# Reworking an antibody Fv against the BglG antiterminator

The starting design is an antibody Fv set against BglG, the BGL operon antiterminator from Lactococcus, or possibly a single domain of it.

Target: MSDESNGFKKAKLVSSIINLVKYASMCELNTASIHYNRFLIHVRYFADRFFSNLLIDEADGLYKQMWHLYPIEMGIALRIAEYIMQTYQIKIPESELAYLGVHINRLIQYSSNGTKKGQILEK

Starting design: VH: EVQLQQSGAELVKAGASVKLSCPASGLELDDYLSHWVKQRPEQGLEWIGRILEEIDITKFDPKFQGKATITADTSSNTAYLQLSSLTSEDTAVYYCARRENVALAYWGQGTTLTVSS VL: DIQMTQSSSSFSVSLGDRVTITCKATEDISNNLAWYQQKPGSAPRLLISGNKNLHTGVPSRFSGSGSGKDYTLSITSLQTEDVATYYCQQFSYGKLTFGGGTKLEIK

Predicted complex (target, then binder):
């Protein structure tokens, strides 16, 4: 059915985002960890919204605050947005980029066998 | 198991303020948006606002700006709703809820607030 | 601001019926709609997100349909546990707005 073709596109987008984050973060990601699985769930939700035309667009200042607080993670989110623009010719709302940044930040802070927050940031 | 265990019923005089709490228990929720919803007796659901707990950014329905304050304590995984200058119109059940994807998937049991004259 | 209208505040229904509940938005909300079930004394329960995505643990007799401004929750073969109040809720343009609710009552 036509939804099976969209299912393949969703899986490809999820995989592309995960690989981009792995490469761009330069962190060893433990794919068995709860933190990685939470991140994967959020990326799947993003892909669902993307192909369902349900992208979140809220004017709440989160995007600006995320750039102030977590510029590295927002840089990674921006690279995801560039990939999506190149591949699908679709601009992602700033709210969605901010949420991606939040999820990338959580992943990085708990990467490498659940290392506690702060230990990673001191590098 | 995720649970949102809201604070108990409150009886408060008109003109006062009240602070309601919503501690979450279980494994960490990875939804950073806690929402508050009002329901007056025999009435429908009314969205108050939400907070992104990690960075303390809030958004409110315009009807509640100046009435409601939403805060969070990430160390105790607790969201708070404060209501000021209470009137009889504030008598309601107040729910906390957490968003999963594009909908409110987890709900507290509700806190009944009664405002007396 | 977007308003959500559920035109019927209550329905009298019989067990086994097919029931449809409608929800109308003042603007096109592009399937950014959720449905909730609420029983007296209990918190709302999420049934459907994104108009068509059945939430985990919700029976398959529930479904969402519609598009644009007009949306419908359907219950096939109504069960006794389905007697409740149903709310639609939009999630568009940075706001959450609930419909007024539709209460199902057994004849």
């Amino acid at each position: 059915m036509s939804d099976e073709s969209n299912g393949f596109k969703k899986a490809k987008l999820v995989s592309s985002i995960i690989n981009l984050v792995k490469y761009a973060s330069m962190c060893e990601l433990n794919t068995a960890s709860i933190h990685y699985n939470r991140f994967l769930i959020h990326v799947r939700y993003f892909a669902d919204r993307f192909f369902s035309n349900l992208l979140i667009d809220e004017a709440d200042g989160l995007y600006k605050q995320m750039w102030h607080l977590y510029p590295i993670e927002m840089g990674i989110a921006l690279r995801i947005a560039e990939y999506i623009m190149q591949t699908y010719q679709i601009k992602i709302p700033e709210s969605e980029l901010a949420y991606l940044g939040v999820h990338i930040n959580r992943l990085i802070q708990y990467s490498s066998n659940g290392t506690k927050k702060g230990q990673i940031l001191e590098k | 198991e995720v649970q949102l265990q809201q604070s108990g019923a409150e009886l408060v005089k008109a003109g006062a303020s009240v602070k309601l709490s919503c501690p979450a228990s279980g494994l960490e929720l990875d939804d950073y948006l806690s929402h508050w919803v009002k329901q007056r007796p025999e009435q429908g659901l009314e969205w108050i606002g939400r907070i992104l707990e990690e960075i303390d950014i809030t958004k409110f329905d315009p009807k509640f700006q100046g009435k409601a304050t939403i805060t969070a304590d990430t160390s105790s995984n607790t969201a708070y709703l404060q209501l000021s200058s209470l009137t009889s119109e504030d008598t309601a059940v107040y729910y906390c809820a957490r968003r999963e994807n594009v909908a409110l998937a987890y709900w507290g049991q509700g806190t009944t607030l009664t405002v007396s004259s | 601001d977007i308003q959500m209208t559920q035109s019927s505040s209550s329905f009298s229904v019989s067990l086994g019926d097919r029931v449809t509940i409608t929800c109308k938005a003042t603007e096109d909300i592009s399937n950014n709609l959720a449905w909730y079930q609420q029983k007296p004394g209990s918190a709302p329960r999420l049934l459907i997100s994104g108009n068509k995505n059945l939430h985990t643990g919700v029976p398959s007799r529930f479904s969402g349909s519609g598009s644009g401004k007009d949306y419908t929750l359907s219950i096939t073969s109504l069960q006794t546990e389905d007697v409740a109040t149903y709310y639609c809720q939009q999630f568009s343009y940075g706001k959450l707005t609930f419909g007024g609710g539709t209460k199902l009552e057994i004849k």

None of these binders has been made or tested; both the structures and the binding effects are computed. Numbering runs sequentially along each chain. Binder residues are marked HC (heavy chain) or LC (light chain), and unmarked residues belong to the target.

The heavy chain makes most of the initial contacts. HC Asp30 and HC Glu54 form salt bridges with Arg38 and Arg106 on the target's helices, while HC Arg50 and HC Arg99 meet an acidic loop carrying Glu58 and Asp60. HC Leu52, HC Ile55 and HC Ile57 gather around Leu62. CDR-H3 lies against Tyr45 and Arg49, and LC Phe91 rests on Ile56 and Glu58. This design is the first lead.

## Candidate 1

Changing HC tyrosine 32 to glycine and HC arginine 99 to threonine probably makes binding far worse than in the starting design. The tyrosine had packed and hydrogen-bonded against Arg106, and the arginine had paired with Glu58. The variant cannot be placed reliably on the target, and we cannot apportion the blame between the changes.

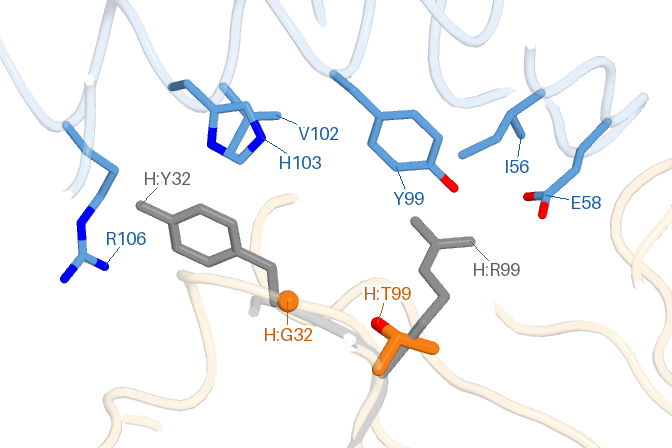
HC Gly32 and HC Thr99 are overlaid on the earlier pose near Glu58 and Arg106, with old side chains gray, new ones orange and target residues blue. Only one of the repeated predictions is pictured each time, with dashes for its possible hydrogen bonds; the discussion ignores those that don't recur across predictions.

## Candidate 2

With HC glutamate 28 to tyrosine and LC asparagine 32 to tyrosine, the design gains predicted affinity. HC Tyr28 only grazes Arg38, much as the glutamate did. LC Tyr32, however, turns a glancing contact with Leu54 into real packing and hydrogen-bonds to the Leu55 backbone. That makes it the likelier contributor, though it is not tested alone. HC Tyr32 loses its hydrogen bond to Arg106. This pair becomes the current lead.

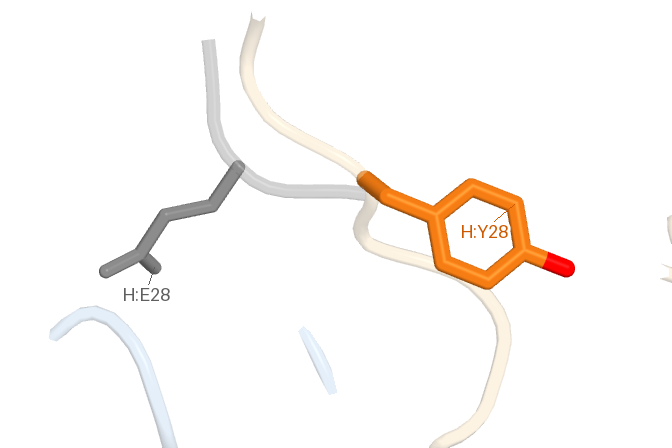
HC glutamate 28 to tyrosine is shown with the old binder overlaid on the new pose and no target residue near enough to draw.

## Candidate 3

When we change HC aspartate 31 to serine, the modelled interaction loses strength against the current lead. The aspartate only brushed Arg38 and His103, and the serine makes no lasting contact. Even a loosely held negative charge may help beside this basic surface, so the aspartate stays.

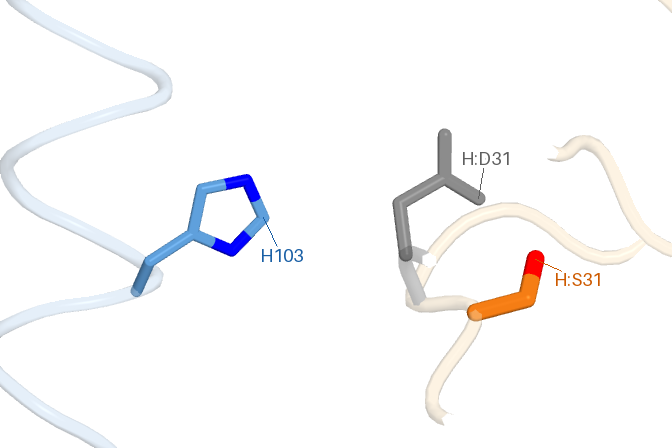
HC aspartate 31 to serine is shown beside His103.

## Candidate 4

The HC leucine 52 to valine variant behaves, in the prediction, as a greatly improved binder. Both residues pack on Leu62, and the differences lie elsewhere. HC Asp31 gains a salt bridge to Arg106 and a hydrogen bond to His42, and HC Asp30 gains a backbone hydrogen bond with Arg106, although HC Val102 leaves Arg49. The shorter side chain may let CDR-H1 settle more snugly against the helices. The valine joins the current lead.

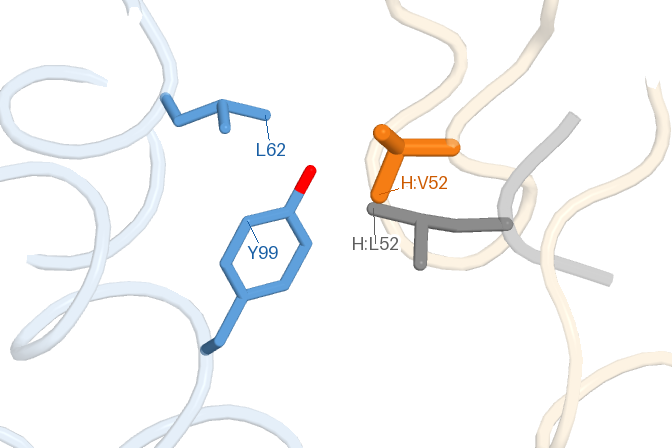
HC leucine 52 to valine is shown with Leu62 and Tyr99.

## Candidate 5

A variant carrying HC lysine 59 to histidine and HC arginine 99 to isoleucine is expected to bind far worse than the current lead. The lysine lay against Asp60, while the arginine paired with Glu58 and hydrogen-bonded to Tyr99. No dependable pose emerges. Removing two positive charges facing an acidic loop is a plausible cause.

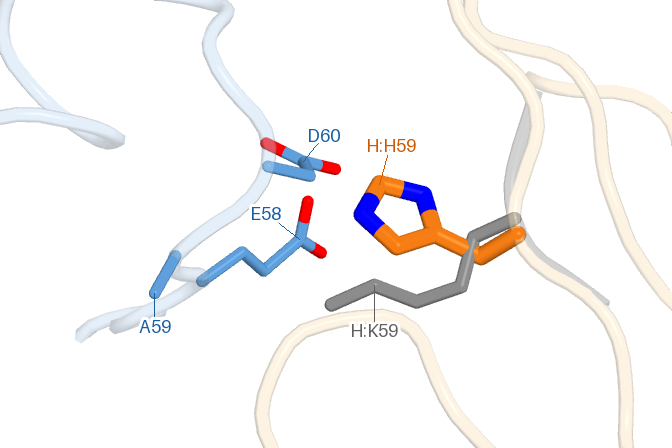
HC lysine 59 to histidine is overlaid on the earlier pose beside Glu58, Ala59 and Asp60.

## Candidate 6

With LC glycine 94 to tyrosine, the design probably binds about the same as the current lead. Where glycine skimmed Asp57 and Glu58, tyrosine packs on Glu58 and Asp60 and makes a backbone-to-backbone hydrogen bond with Glu58. But HC Arg50 loses its bridge to Glu58, and HC Ile55 comes off Leu62 and Gln65. The gains and losses seem to cancel, and the glycine remains.

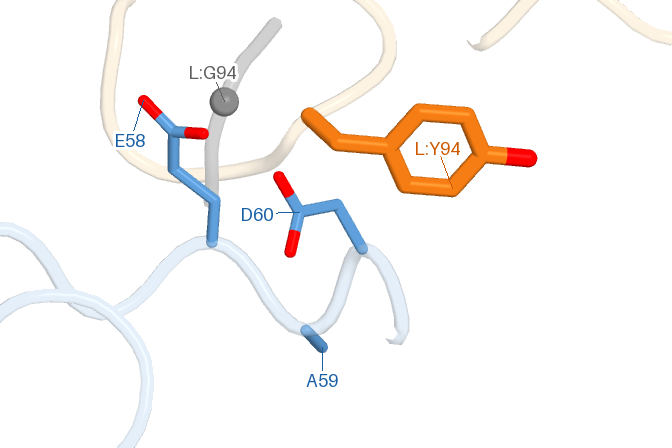
LC glycine 94 to tyrosine is shown against Glu58, Ala59 and Asp60.

## Candidate 7

Changing LC glycine 50 to aspartate costs a great deal of predicted affinity. The glycine sat just within reach of Leu54, and the variant has no trustworthy placement. A charged side chain may fit poorly beside that leucine, or the backbone may need glycine; the contacts cannot tell us which.

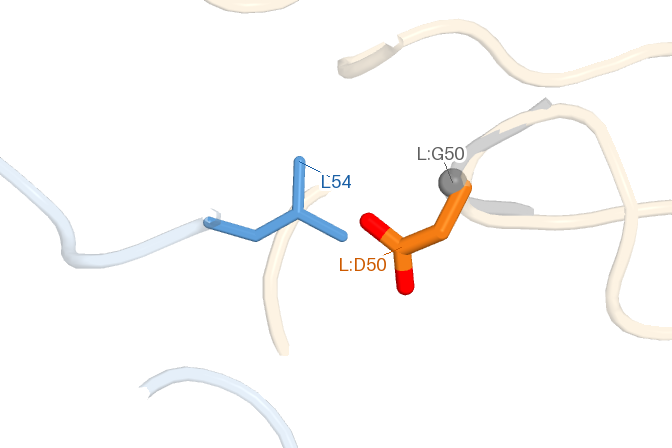
LC glycine 50 to aspartate is overlaid on the earlier pose next to Leu54.

## Candidate 8

With HC arginine 50 to tyrosine, the computed interaction is far weaker than the current lead's. Salt bridges to Glu58 and Asp60 give way to faint contact with Asp60 and Leu62. The whole pose shifts, and HC Asp30 loses its salt bridge and backbone hydrogen bond with Arg106. The positive charge appears to help hold the Fv in register.

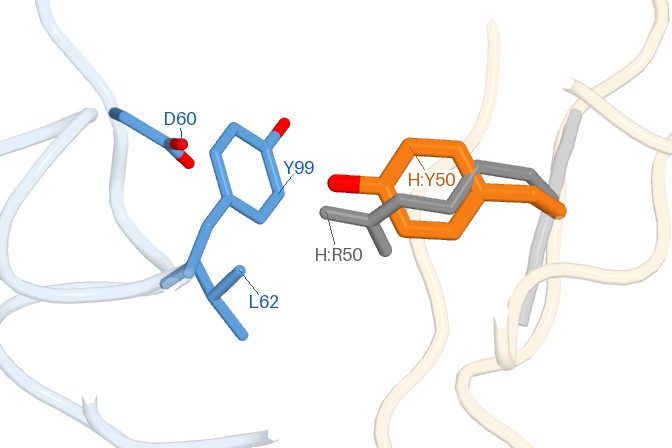
HC arginine 50 to tyrosine is shown near Asp60, Leu62 and Tyr99, with the old binder overlaid on the new pose.

## Candidate 9

Combining HC serine 34 to methionine, HC isoleucine 55 to phenylalanine and LC asparagine 53 to tyrosine yields a compromised binder in the model. HC position 34 makes no sustained contact either way. HC Phe55 keeps Leu62, Met66 and Leu69 while trading Gln65 for Val102, and LC Tyr53 newly reaches Ser52. Meanwhile HC Tyr28 loses the packing it had acquired on Ile34 and Arg38, and HC Asp30 loses its backbone bond with Arg106. CDR-H1 seems disturbed, but no one change can be singled out.

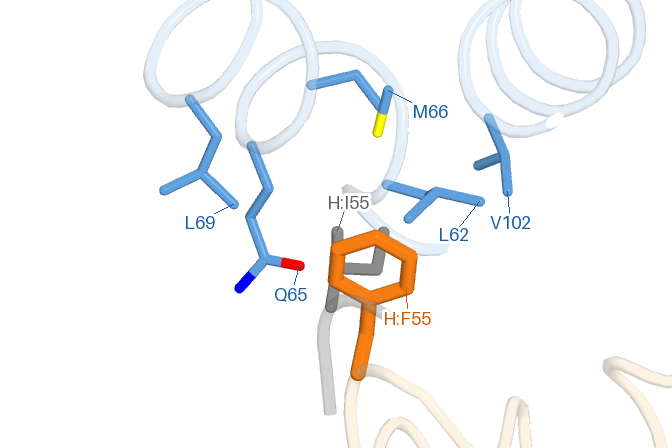
HC isoleucine 55 to phenylalanine is shown among Leu62, Gln65, Met66, Leu69 and Val102.

## Candidate 10

The variant with HC arginine 50 to lysine and HC arginine 99 to glutamine is predicted to bind about as well as the current lead. The lysine keeps the bridge to Glu58 but not to Asp60, and the glutamine gives up both Glu58 and Tyr99. So HC Arg99 is dispensable in this setting, and losing its salt bridge may not by itself explain candidates 1 and 5. Neither change is kept.

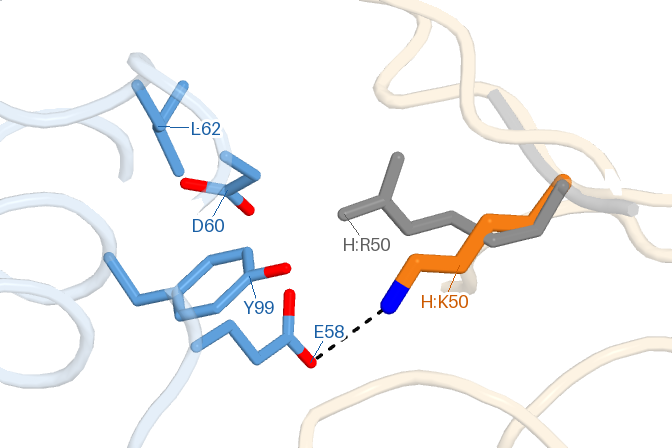
HC arginine 50 to lysine is shown with Glu58, Asp60, Leu62 and Tyr99.

## Candidate 11

Changing HC valine 52 to phenylalanine probably makes binding worse than in the current lead. The ring touches more of the target, adding Tyr99 and Val102 to Leu62, yet HC Asp30 loses its bridge to Arg106 and HC Asp31 lets go of His42. Valine has now outperformed both leucine and phenylalanine, which suggests that bulk here interferes with the neighboring polar contacts.

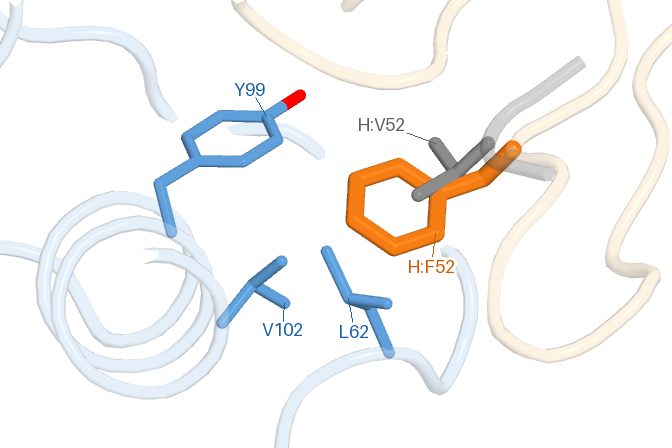
HC valine 52 to phenylalanine is shown with Leu62, Tyr99 and Val102.

## Candidate 12

As a result of HC tyrosine 28 to aspartate and HC isoleucine 57 to proline, predicted affinity falls sharply. The aspartate bridges to Arg38 but gives up Ile34, and the proline touches Gly61 in place of Leu62 and Gln65. HC Asp30 and HC Asp31 each lose a bond to Arg106. The new charge pairing evidently does not cover these losses, whichever change causes them.

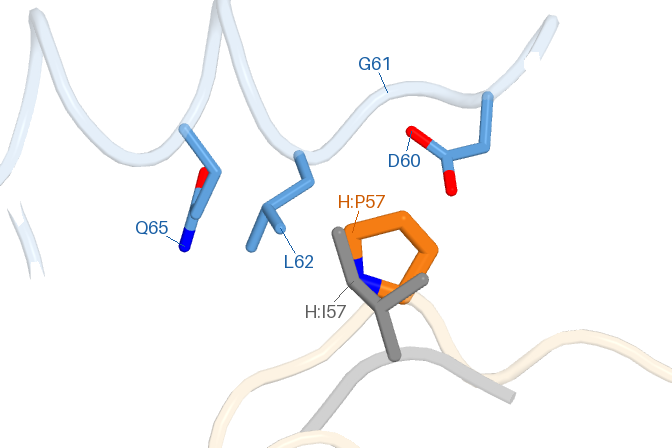
HC isoleucine 57 to proline is shown beside Asp60, Gly61, Leu62 and Gln65.

## Candidate 13

With HC aspartate 30 to methionine and HC tyrosine 32 to leucine, the modelled interaction loses much of the current lead's strength. The methionine abandons Arg106 for Ile41. The leucine packs on His103 and Arg106, whereas the tyrosine had by now been hydrogen-bonding to Tyr45. HC Asp31 also loses its bridges to Arg38 and Arg106. Hydrophobic contact looks like a poor substitute for this charged network.

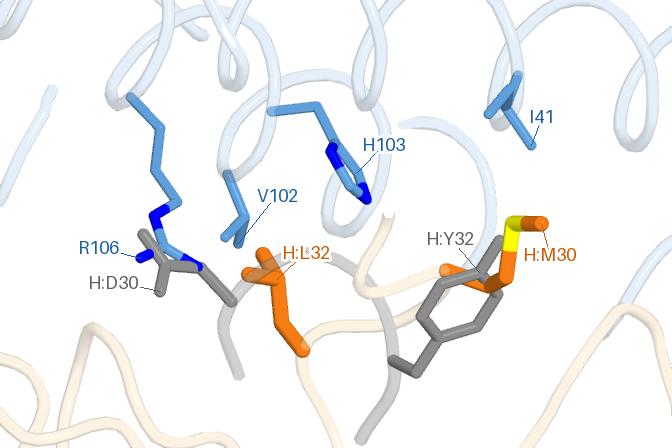
HC Met30 and HC Leu32 are shown near Ile41, His103 and Arg106, with the old binder overlaid on the new pose.

## Candidate 14

Together, HC glutamate 53 to proline, HC isoleucine 55 to phenylalanine and LC asparagine 53 to serine give an improved binder by prediction. Neither position 53 holds onto the target before or after. HC Phe55 again covers Leu62, Met66, Leu69 and Val102, a hydrophobic patch suited to an aromatic ring. HC Ile57 trades Gln65 for Asp60, and HC Lys59 gains a hydrogen bond to the Ala59 backbone.

The proline may stiffen CDR-H2, but no change is isolated, and the same phenylalanine appeared in the weaker candidate 9. All three enter the current lead.

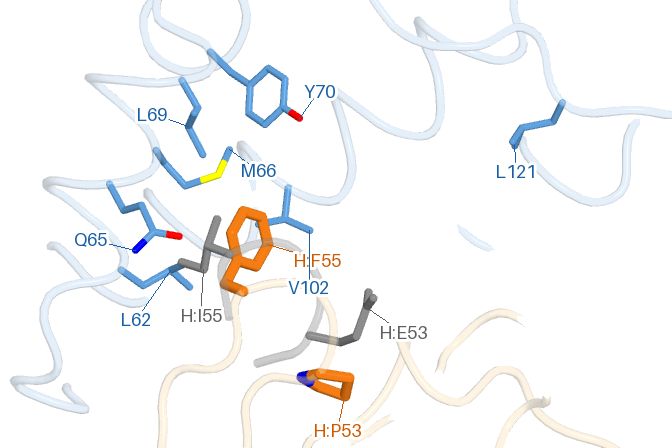
HC Phe55 and HC Pro53 are shown with Leu62, Met66, Leu69, Tyr70 and Val102.

## Candidate 15

The variant with HC arginine 50 to lysine, HC glutamate 54 to tyrosine and HC glutamate 100 to valine is expected to bind about as well as the current lead. The lysine bridges both Glu58 and Asp60, as the arginine did. The tyrosine replaces a salt bridge to Arg106 with a hydrogen bond and packs on Val102. The valine keeps the packing on Tyr45 without the hydrogen bond. Each retains part or all of its predecessor's role, which may explain the tie. The current lead stands.

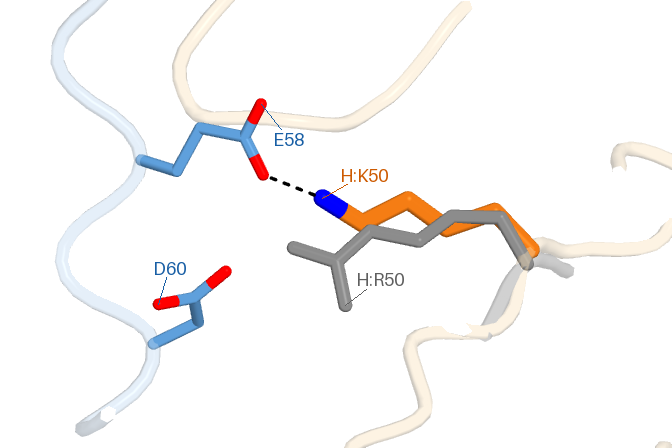
HC arginine 50 to lysine is shown facing Glu58 and Asp60.

## Candidate 16

Changing HC glutamate 54 to arginine, LC tyrosine 32 to methionine and LC tyrosine 93 to phenylalanine probably leaves binding far worse than in the current lead. The arginine bonds to Asn105 and Gln109 instead of Arg106, whose charge it now shares. The methionine keeps Leu54 but loses Leu55 and its backbone hydrogen bond. The phenylalanine only skims Asp57, where the tyrosine had packed on Asp57 and Ala59. Any of the three could contribute.

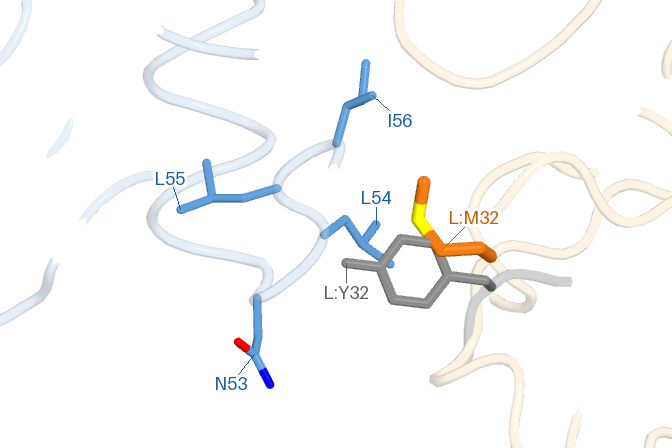
LC tyrosine 32 to methionine is shown along Asn53, Leu54, Leu55 and Ile56.

## Candidate 17

With HC arginine 50 to asparagine and LC serine 30 to aspartate, much predicted affinity is lost. LC position 30 stays at the fringe of Leu54, while the asparagine loses both Glu58 and Asp60. HC Lys59 picks up a bridge to Asp60, apparently too little to compensate. Given candidate 8, the missing charge at HC position 50 is the likelier cause.

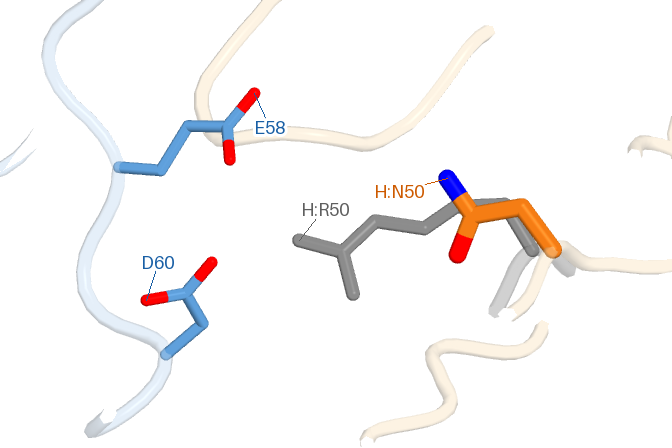
HC arginine 50 to asparagine is shown with Glu58 and Asp60.

## What this target wants

The best design is candidate 14, which has a confidently modelled interface and is predicted to bind far better than the start. It carries HC Tyr28, HC Val52, HC Pro53, HC Phe55, LC Tyr32 and LC Ser53.

Final design: VH: EVQLQQSGAELVKAGASVKLSCPASGLYLDDYLSHWVKQRPEQGLEWIGRIVPEFDITKFDPKFQGKATITADTSSNTAYLQLSSLTSEDTAVYYCARRENVALAYWGQGTTLTVSS VL: DIQMTQSSSSFSVSLGDRVTITCKATEDISNYLAWYQQKPGSAPRLLISGNKSLHTGVPSRFSGSGSGKDYTLSITSLQTEDVATYYCQQFSYGKLTFGGGTKLEIK

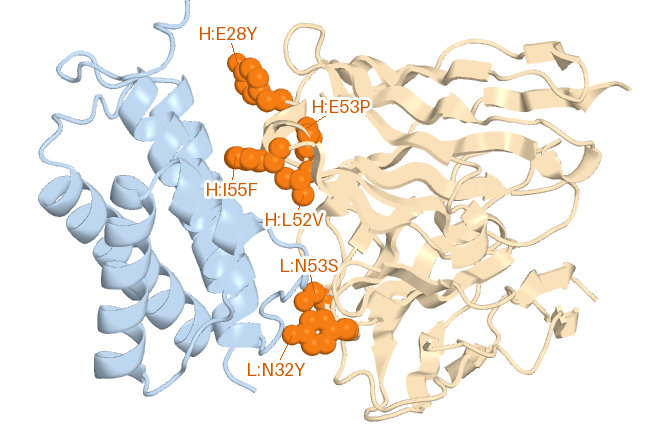
The final complex is shown with the target pale blue, the binder pale orange and the side chains that differ from the start as orange spheres.

The predictions favor matching charge on both sides of a hydrophobic patch. Aspartates at HC positions 30 and 31 engage Arg38, His42 and Arg106, helped by a hydrogen-bond acceptor at HC position 54, either glutamate or tyrosine. The Glu58–Asp60 loop calls for a long, positive side chain at HC position 50, arginine or lysine, with HC Lys59 alongside. HC Arg99 and HC Glu100 can be replaced in some combinations.

Around Leu62, the models prefer compact valine at HC position 52, with isoleucine or phenylalanine at HC position 55 and isoleucine at HC position 57. CDR-H3 covers Tyr45 and Arg49, while LC Tyr32, LC Phe91 and LC Tyr93 line the loop from Leu54 to Ala59.

The predictions argue against a neutral residue at HC position 50, bulk at HC position 52, aspartate at LC position 50 and stripping the aspartates from CDR-H1. Added packing tends not to pay when it comes at the expense of the bonds to Arg106 or the acidic loop.